Side-chain substitutions in a minibinder against 2,3-dihydroxybenzoate-AMP ligase

The target is 2,3-dihydroxybenzoate-AMP ligase from Enterobacteriaceae.

Target sequence: MIAFNRWPESFAARYREKGYWQDLSLTELITRHAASDAVAIIDGDVQYSYRQFNRLVDNLASSLQGMGLKRGETALVQLGNVAEFYITFFALLRIGVAPVNALFSHQRSELNAYATQIEPALLVADRQHALFADDSFLNGFIEQHPSVRVALLRGDSGEYDLAAAIAQPPRALSPTQRLPTR

Starting binder sequence: SDEEESEEIREQVREELQKIKGLIAIFFLIYPESDSDEEKREYYELFSTIIGQMIISLVAFILKNRNQ

Modelled complex:
Amino acid sequence: MIAFNRWPESFAARYREKGYWQDLSLTELITRHAASDAVAIIDGDVQYSYRQFNRLVDNLASSLQGMGLKRGETALVQLGNVAEFYITFFALLRIGVAPVNALFSHQRSELNAYATQIEPALLVADRQHALFADDSFLNGFIEQHPSVRVALLRGDSGEYDLAAAIAQPPRALSPTQRLPTR
Amino acid sequence: SDEEESEEIREQVREELQKIKGLIAIFFLIYPESDSDEEKREYYELFSTIIGQMIISLVAFILKNRNQ
Repeated sequence: MIAFNRWPESFAARYREKGYWQDLSLTELITRHAASDAVAIIDGDVQYSYRQFNRLVDNLASSLQGMGLKRGETALVQLGNVAEFYITFFALLRIGVAPVNALFSHQRSELNAYATQIEPALLVADRQHALFADDSFLNGFIEQHPSVRVALLRGDSGEYDLAAAIAQPPRALSPTQRLPTR
Repeated sequence: SDEEESEEIREQVREELQKIKGLIAIFFLIYPESDSDEEKREYYELFSTIIGQMIISLVAFILKNRNQ
């Protein structure tokens, strides 16, 4: 089992005291807006502009909120270097859910160790990963880790369809509007 | 073989570094608009923390596989 590493205490203290991120001008950090048509992501032969990417992030963020994800929760994310990794990461940040990355090479023991430690509300993974080619590992995982209320899989076309969650436009939902009956 | 396994490890490291680089590049270009300086600071701090965790996890992977 791979143990989770933590920031060395001296590194964490120096990081906070130096204020590394406070030295950056917010204007310089926000020089290119989400409305830009410049290419932001290339995935194989597919290119996404910043505008297209931001819409997909908003779509997924809205879908995740509709599924009951709340600020302060965590998500366990195991995706390779694909467009969906970036969309998922920024959607989670946008709704205040911390994305915890698992290496794509991680297997059963690593994923179970992560889930025990962080108690994620959401699992995002990939049907192309051997563990998720069928549902046997996923079903056991959900049973063992009851914090997991939502699972989404890249390459799924059924119950766990990540692409469908990304494609759905944002809705003007409130907590009471997410449930059609009360 | 050992040489094939070493190349697979290098590929995984390269892929994870590309993910980190991509996250950083996108963050500075699509940082959400907000009238609140506190909201921007919180978003920035969360991002920085998660990037740090990814780096630490990657370093742990590298160290484990150098001592195989």

All structures and binding changes here are computed predictions, not laboratory measurements.

Trial 1 changes the binder's Lys19 to Tyr, Leu23 to Glu and Ile56 to Val. Predicted binding is far weaker, with no reliable placement of the binder. In the starting design, Lys19 on the first helix hydrogen bonds to the target's Asn101 and Leu79 backbone, while Leu23 rests against the target's Phe85, Tyr86, Phe89 and Phe90. Ile56 makes no lasting contact. A charge among those rings is probably costly, though the substitutions cannot be judged separately. The starting design remains the running best.

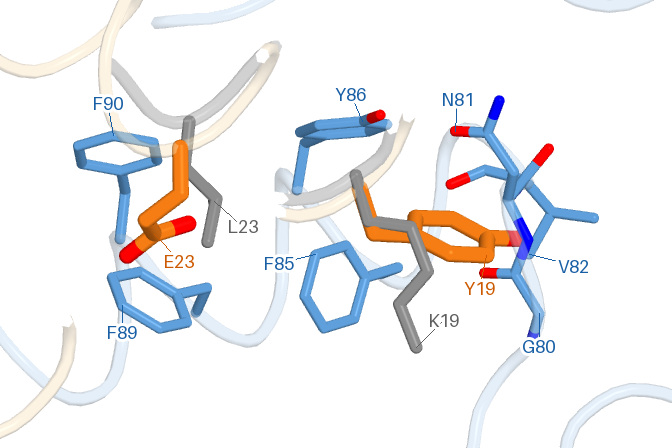
Lys19 to Tyr and Leu23 to Glu, overlaid on the earlier pose near target Asn81, Phe85 and Phe89, with old side chains gray, new ones orange and target residues blue. Dashes in these pictures mark polar contacts in a single prediction; only those that persist from model to model count as bonds in the text.

Trial 2 changes only Leu23 to Tyr. This variant is predicted to bind far more weakly and has no dependable pose. Aromatic surroundings do not necessarily welcome another ring: the space that leucine fills may be too tight for tyrosine, or unable to satisfy its hydroxyl.

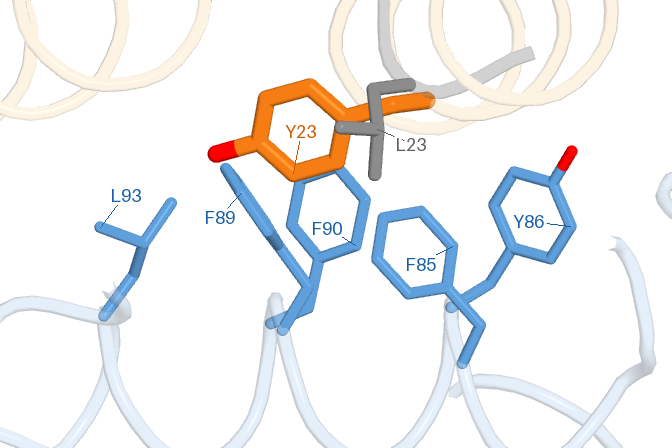
Leu23 to Tyr, overlaid on the earlier pose beside target Phe85, Tyr86, Phe89 and Phe90.

Trial 3 changes Asp37 to Gly, and predicted binding is about the same. The binder shifts, but neither residue at this loop position holds a contact with the target, which may explain the indifference. Asp37 stays.

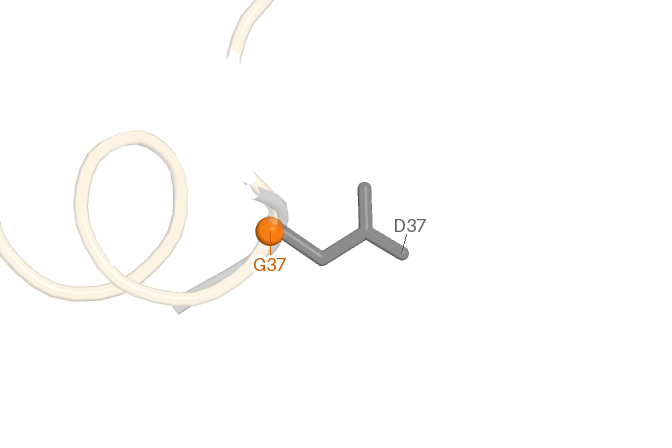
Asp37 to Gly, with the old binder overlaid on the new pose and no target residue close enough to draw.

Trial 4 combines Lys19 to Leu, Leu23 to Ile and Tyr31 to Val. Predicted binding is much weaker. Ile23 still reaches the same aromatic cluster, and position 31 has no steady contact before or after. Leu19 lies against the target's Asn81 and Phe85 but cannot make the lysine's hydrogen bonds. That loss is a plausible cause, although the other substitutions and a shifted pose may contribute.

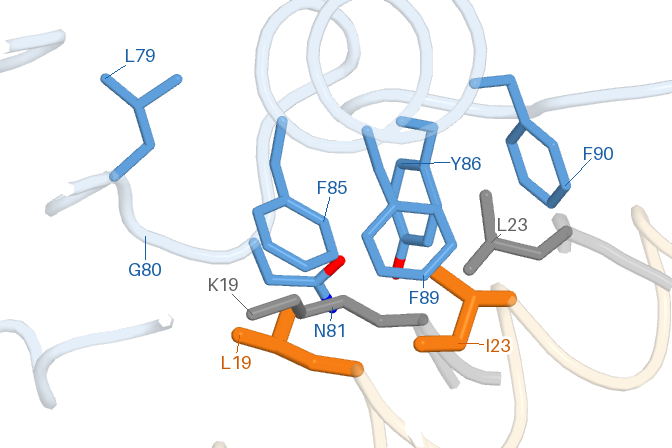
Lys19 to Leu and Leu23 to Ile near target Leu79, Asn81, Phe85 and Phe89.

Trial 5 makes Glu15 to Asp, Leu23 to Tyr and Tyr43 to Phe. The design is predicted to bind far more weakly, and its position on the target is uncertain. In the running best, Glu15 touches the target's Gly80 and Asn81, and Tyr43 on the second helix meets the target's Leu93. Tyr23 alone was enough for such a result in trial 2, so little can be learned about its companions.

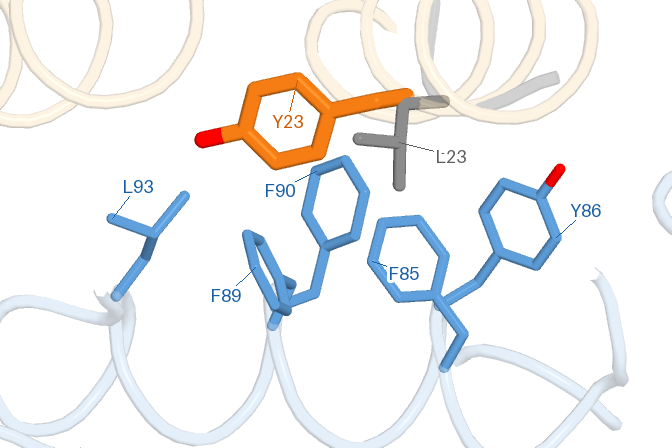
Leu23 to Tyr among target Phe85, Tyr86, Phe89, Phe90 and Leu93.

Trial 6 changes Lys19 to Phe, Phe27 to Arg and Gln53 to Trp. Predicted binding is far weaker, and no trustworthy complex emerges. Phenylalanine lacks the amino group with which Lys19 hydrogen bonds, and arginine brings a charge where Phe27 lay against the target's Phe90. Either could be damaging, and the effect of enlarging Gln53, which had no steady contact, is unknown.

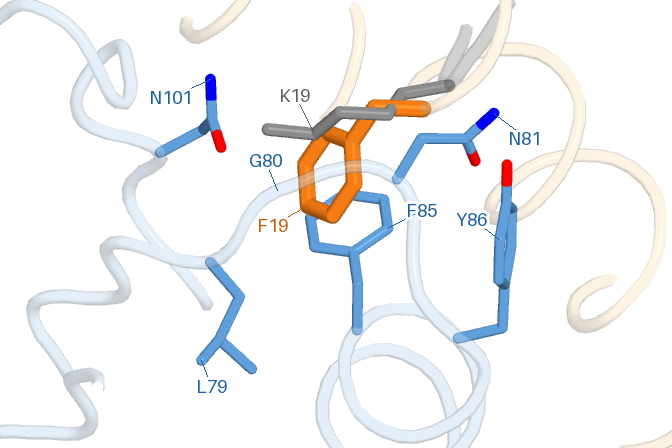
Lys19 to Phe, overlaid on the earlier pose near target Leu79, Asn81, Phe85 and Asn101.

Trial 7 introduces Glu16 to Ile, Lys40 to Phe and Ser48 to Tyr. Predicted binding drops sharply. Ile16 keeps the contact with the target's Leu103, Phe40 newly reaches the target's Leu26, and Tyr48 grazes its Trp7. However, the binder moves, Glu15 lets go of the target's Asn81, and Lys19 loses its hydrogen bond to Asn101. The added hydrophobic contact apparently does not make up for the disturbance.

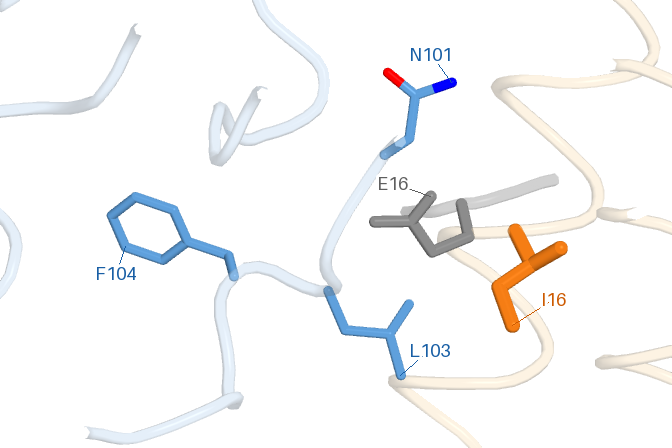
Glu16 to Ile beside target Asn101, Leu103 and Phe104.

Trial 8 changes Glu15 to Asp alone, leaving predicted binding essentially unchanged. The shorter side chain still touches the target's Asn81, but gives up the hydrogen bond to that residue's backbone and the contact with Gly80. Those interactions therefore seem dispensable. The starting design is still the running best.

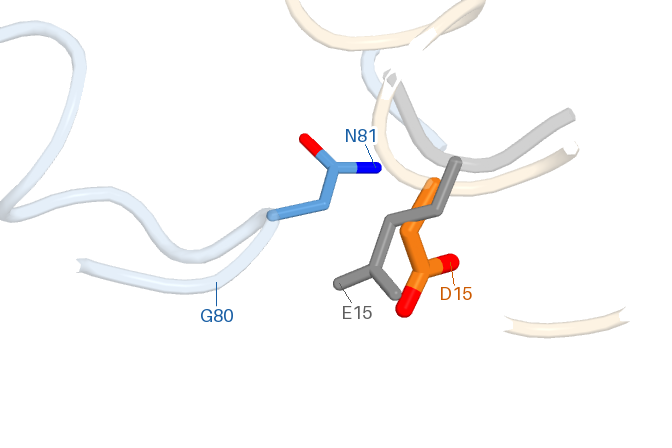
Glu15 to Asp beside target Gly80 and Asn81.

Trial 9 combines Glu15 to Asn, Ala25 to Lys and Leu29 to His. Predicted binding is stronger. Asn15 only brushes the target's Asn81. Lys25 reaches the backbone of the target's Val39 and forms a hydrogen bond where alanine had no steady contact. His29 keeps leucine's contact with the target's Tyr50 and adds both packing and a backbone hydrogen bond with its His33. As the pose adjusts, the binder's Ile26 also gains the target's Tyr50. The new polar contacts may explain the gain, but no substitution can be credited alone. All three enter the running best.

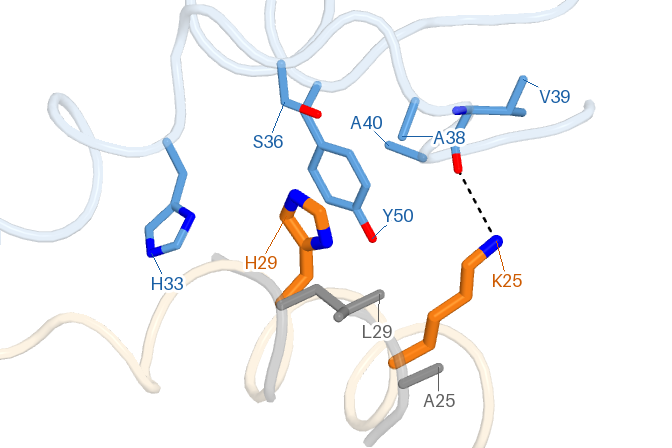
Leu29 to His and Ala25 to Lys near target His33, Val39 and Tyr50, with the old binder overlaid on the new pose.

Trial 10 changes the binder's Ile30 to Leu, and the design is predicted to bind more tightly. Isoleucine touched the target's His33, Tyr50 and Phe90, whereas leucine sits against Ala34. The binder resettles, with Phe27 and Tyr43 meeting the target's Leu93 and His29 hydrogen bonding to the backbone of His33. Since the two side chains are the same size, moving the branch point probably lets this end of the helix fit better. Leu30 is carried forward.

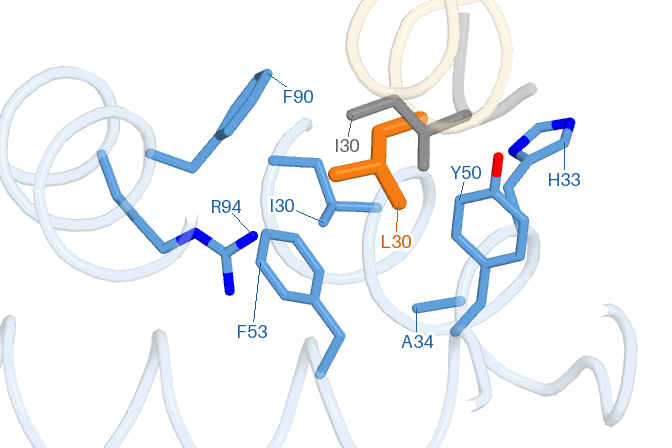
Ile30 to Leu near target His33, Ala34, Tyr50 and Phe90.

Trial 11 changes the binder's Ile26 to Tyr. Predicted binding is far weaker. Tyrosine keeps isoleucine's contacts with the target's Ile41, Tyr50, Phe53, Tyr86 and Phe90, and even adds a hydrogen bond to the Ala40 backbone. Yet the binder moves: Phe27 leaves the target's Leu93, Leu30 leaves Ala34, and His29 loses its bond to the His33 backbone. The larger ring seems to improve its own contacts at its neighbors' expense.

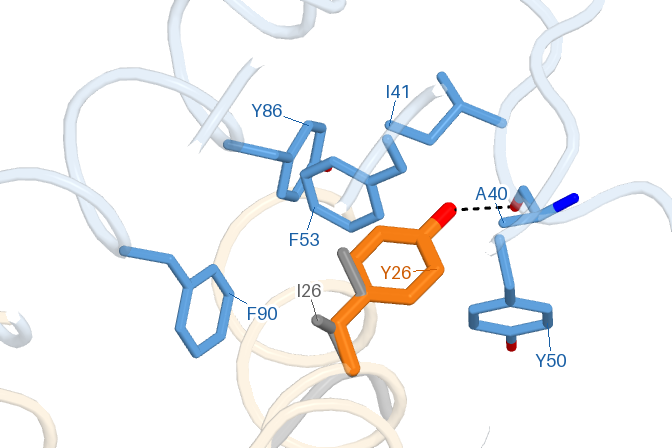
Ile26 to Tyr near target Ala40, Ile41, Phe53 and Tyr86, with the old binder overlaid on the new pose.

Trial 12 makes Leu23 to Glu by itself. The variant is predicted to bind far more weakly, with no credible pose. Replacing leucine's packing against the target's aromatic cluster with a carboxylate likely means shedding water without finding a polar partner. This substitution could by itself account for trial 1.

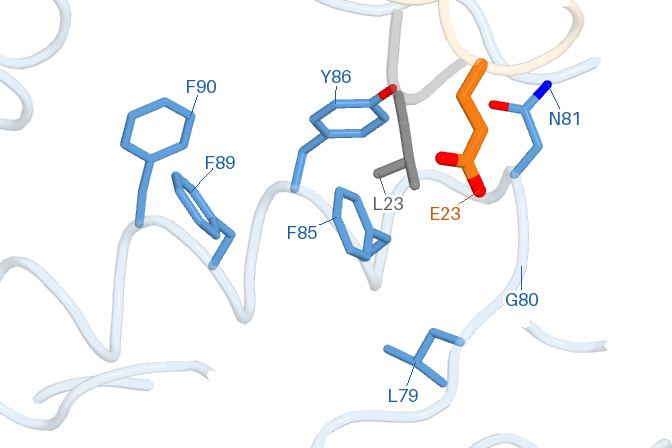
Leu23 to Glu near target Phe85, Tyr86, Phe89 and Phe90.

Trial 13 changes Glu16 to Ser, Ile50 to Thr and Phe61 to Tyr. Predicted binding is weaker. Ser16 loses glutamate's hydrogen bond to the target's Phe104 backbone and hardly reaches Leu103. Thr50 still meets the target's Phe89 and Pro99, but brings a hydroxyl to a nonpolar patch. Tyr61 keeps the target's Leu103 and loses Ser105, and in the shifted pose Lys19 no longer bonds to Asn101. Several small losses may add up, and the running best is unchanged.

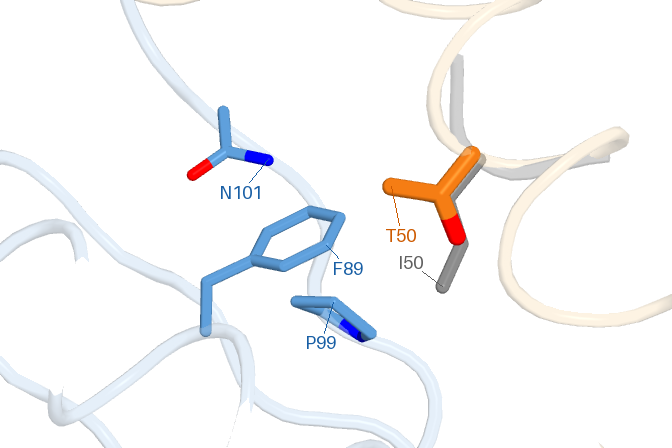
Ile50 to Thr near target Phe89, Pro99 and Asn101, with the old binder overlaid on the new pose.

Trial 14 combines Gln18 to Gly, Tyr43 to Ile and Thr49 to Arg. Predicted binding holds about level. Gly18 preserves the hydrogen bond to the target's Tyr86, which uses the binder's backbone. Tyr43 had packed against the target's Leu26 and Leu93 and bonded to the backbone of Leu93 and Arg94, while Ile43 touches Trp21 instead. Arg49 gains a contact with the target's Phe11. Gains may offset losses, though the contacts do not settle this. None of the substitutions is kept.

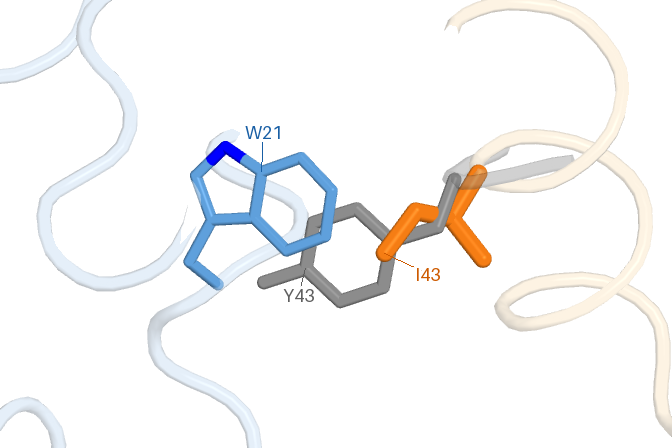
Tyr43 to Ile beside target Trp21, with the old binder overlaid on the new pose.

Trial 15 changes Gln12 to Met, with no appreciable change in predicted binding. Both side chains only skim the target's Ser105, so this position probably contributes little. The binder's Phe27 and Tyr43 lose their packing against the target's Leu93 without evident cost. Gln12 stays.

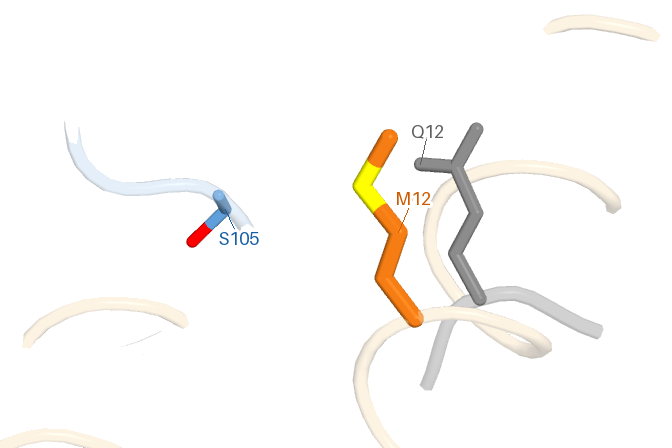
Gln12 to Met beside target Ser105.

The best design overall comes from trial 10 and carries Glu15 to Asn, Ala25 to Lys, Leu29 to His and Ile30 to Leu. It has a confidently modelled interface and is predicted to bind more tightly than the starting design.

Final binder sequence: SDEEESEEIREQVRNELQKIKGLIKIFFHLYPESDSDEEKREYYELFSTIIGQMIISLVAFILKNRNQ

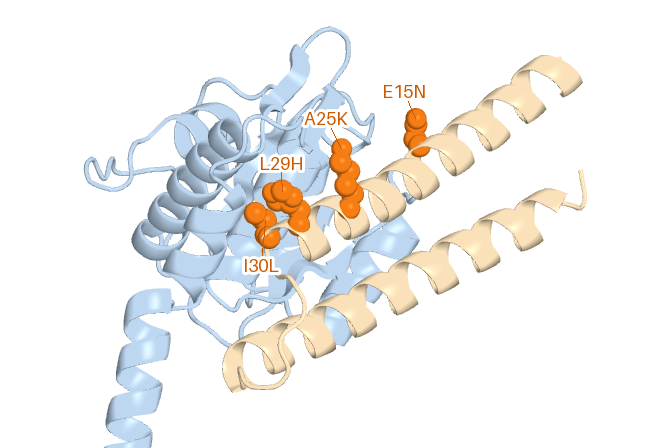
The final complex, with the target pale blue, the binder pale orange and the side chains that differ from the start as orange spheres.

The predictions favor a binder that covers the target's aromatic surface, from Tyr50 and Phe53 to Phe85, Tyr86, Phe89 and Phe90, with well-fitted hydrophobic side chains. Leu23 and Ile26 are central, with Phe27, Phe47 and Ile50 packing alongside, and leucine is preferred to isoleucine at binder position 30. Around this core, the predictions favor polar groups that reach the target's backbone: Glu16 to Phe104, Lys19 to Leu79, Lys25 to Val39 and His29 to His33. Lys19 also bonds to the target's Asn101, though none of these polar positions is tested alone. Binder positions 12, 15 and 37 tolerate the substitutions tried. The clearest things to avoid are an acidic residue at 23 and tyrosine at 23 or 26, along with added bulk that wins a local contact while unseating the rest of the interface.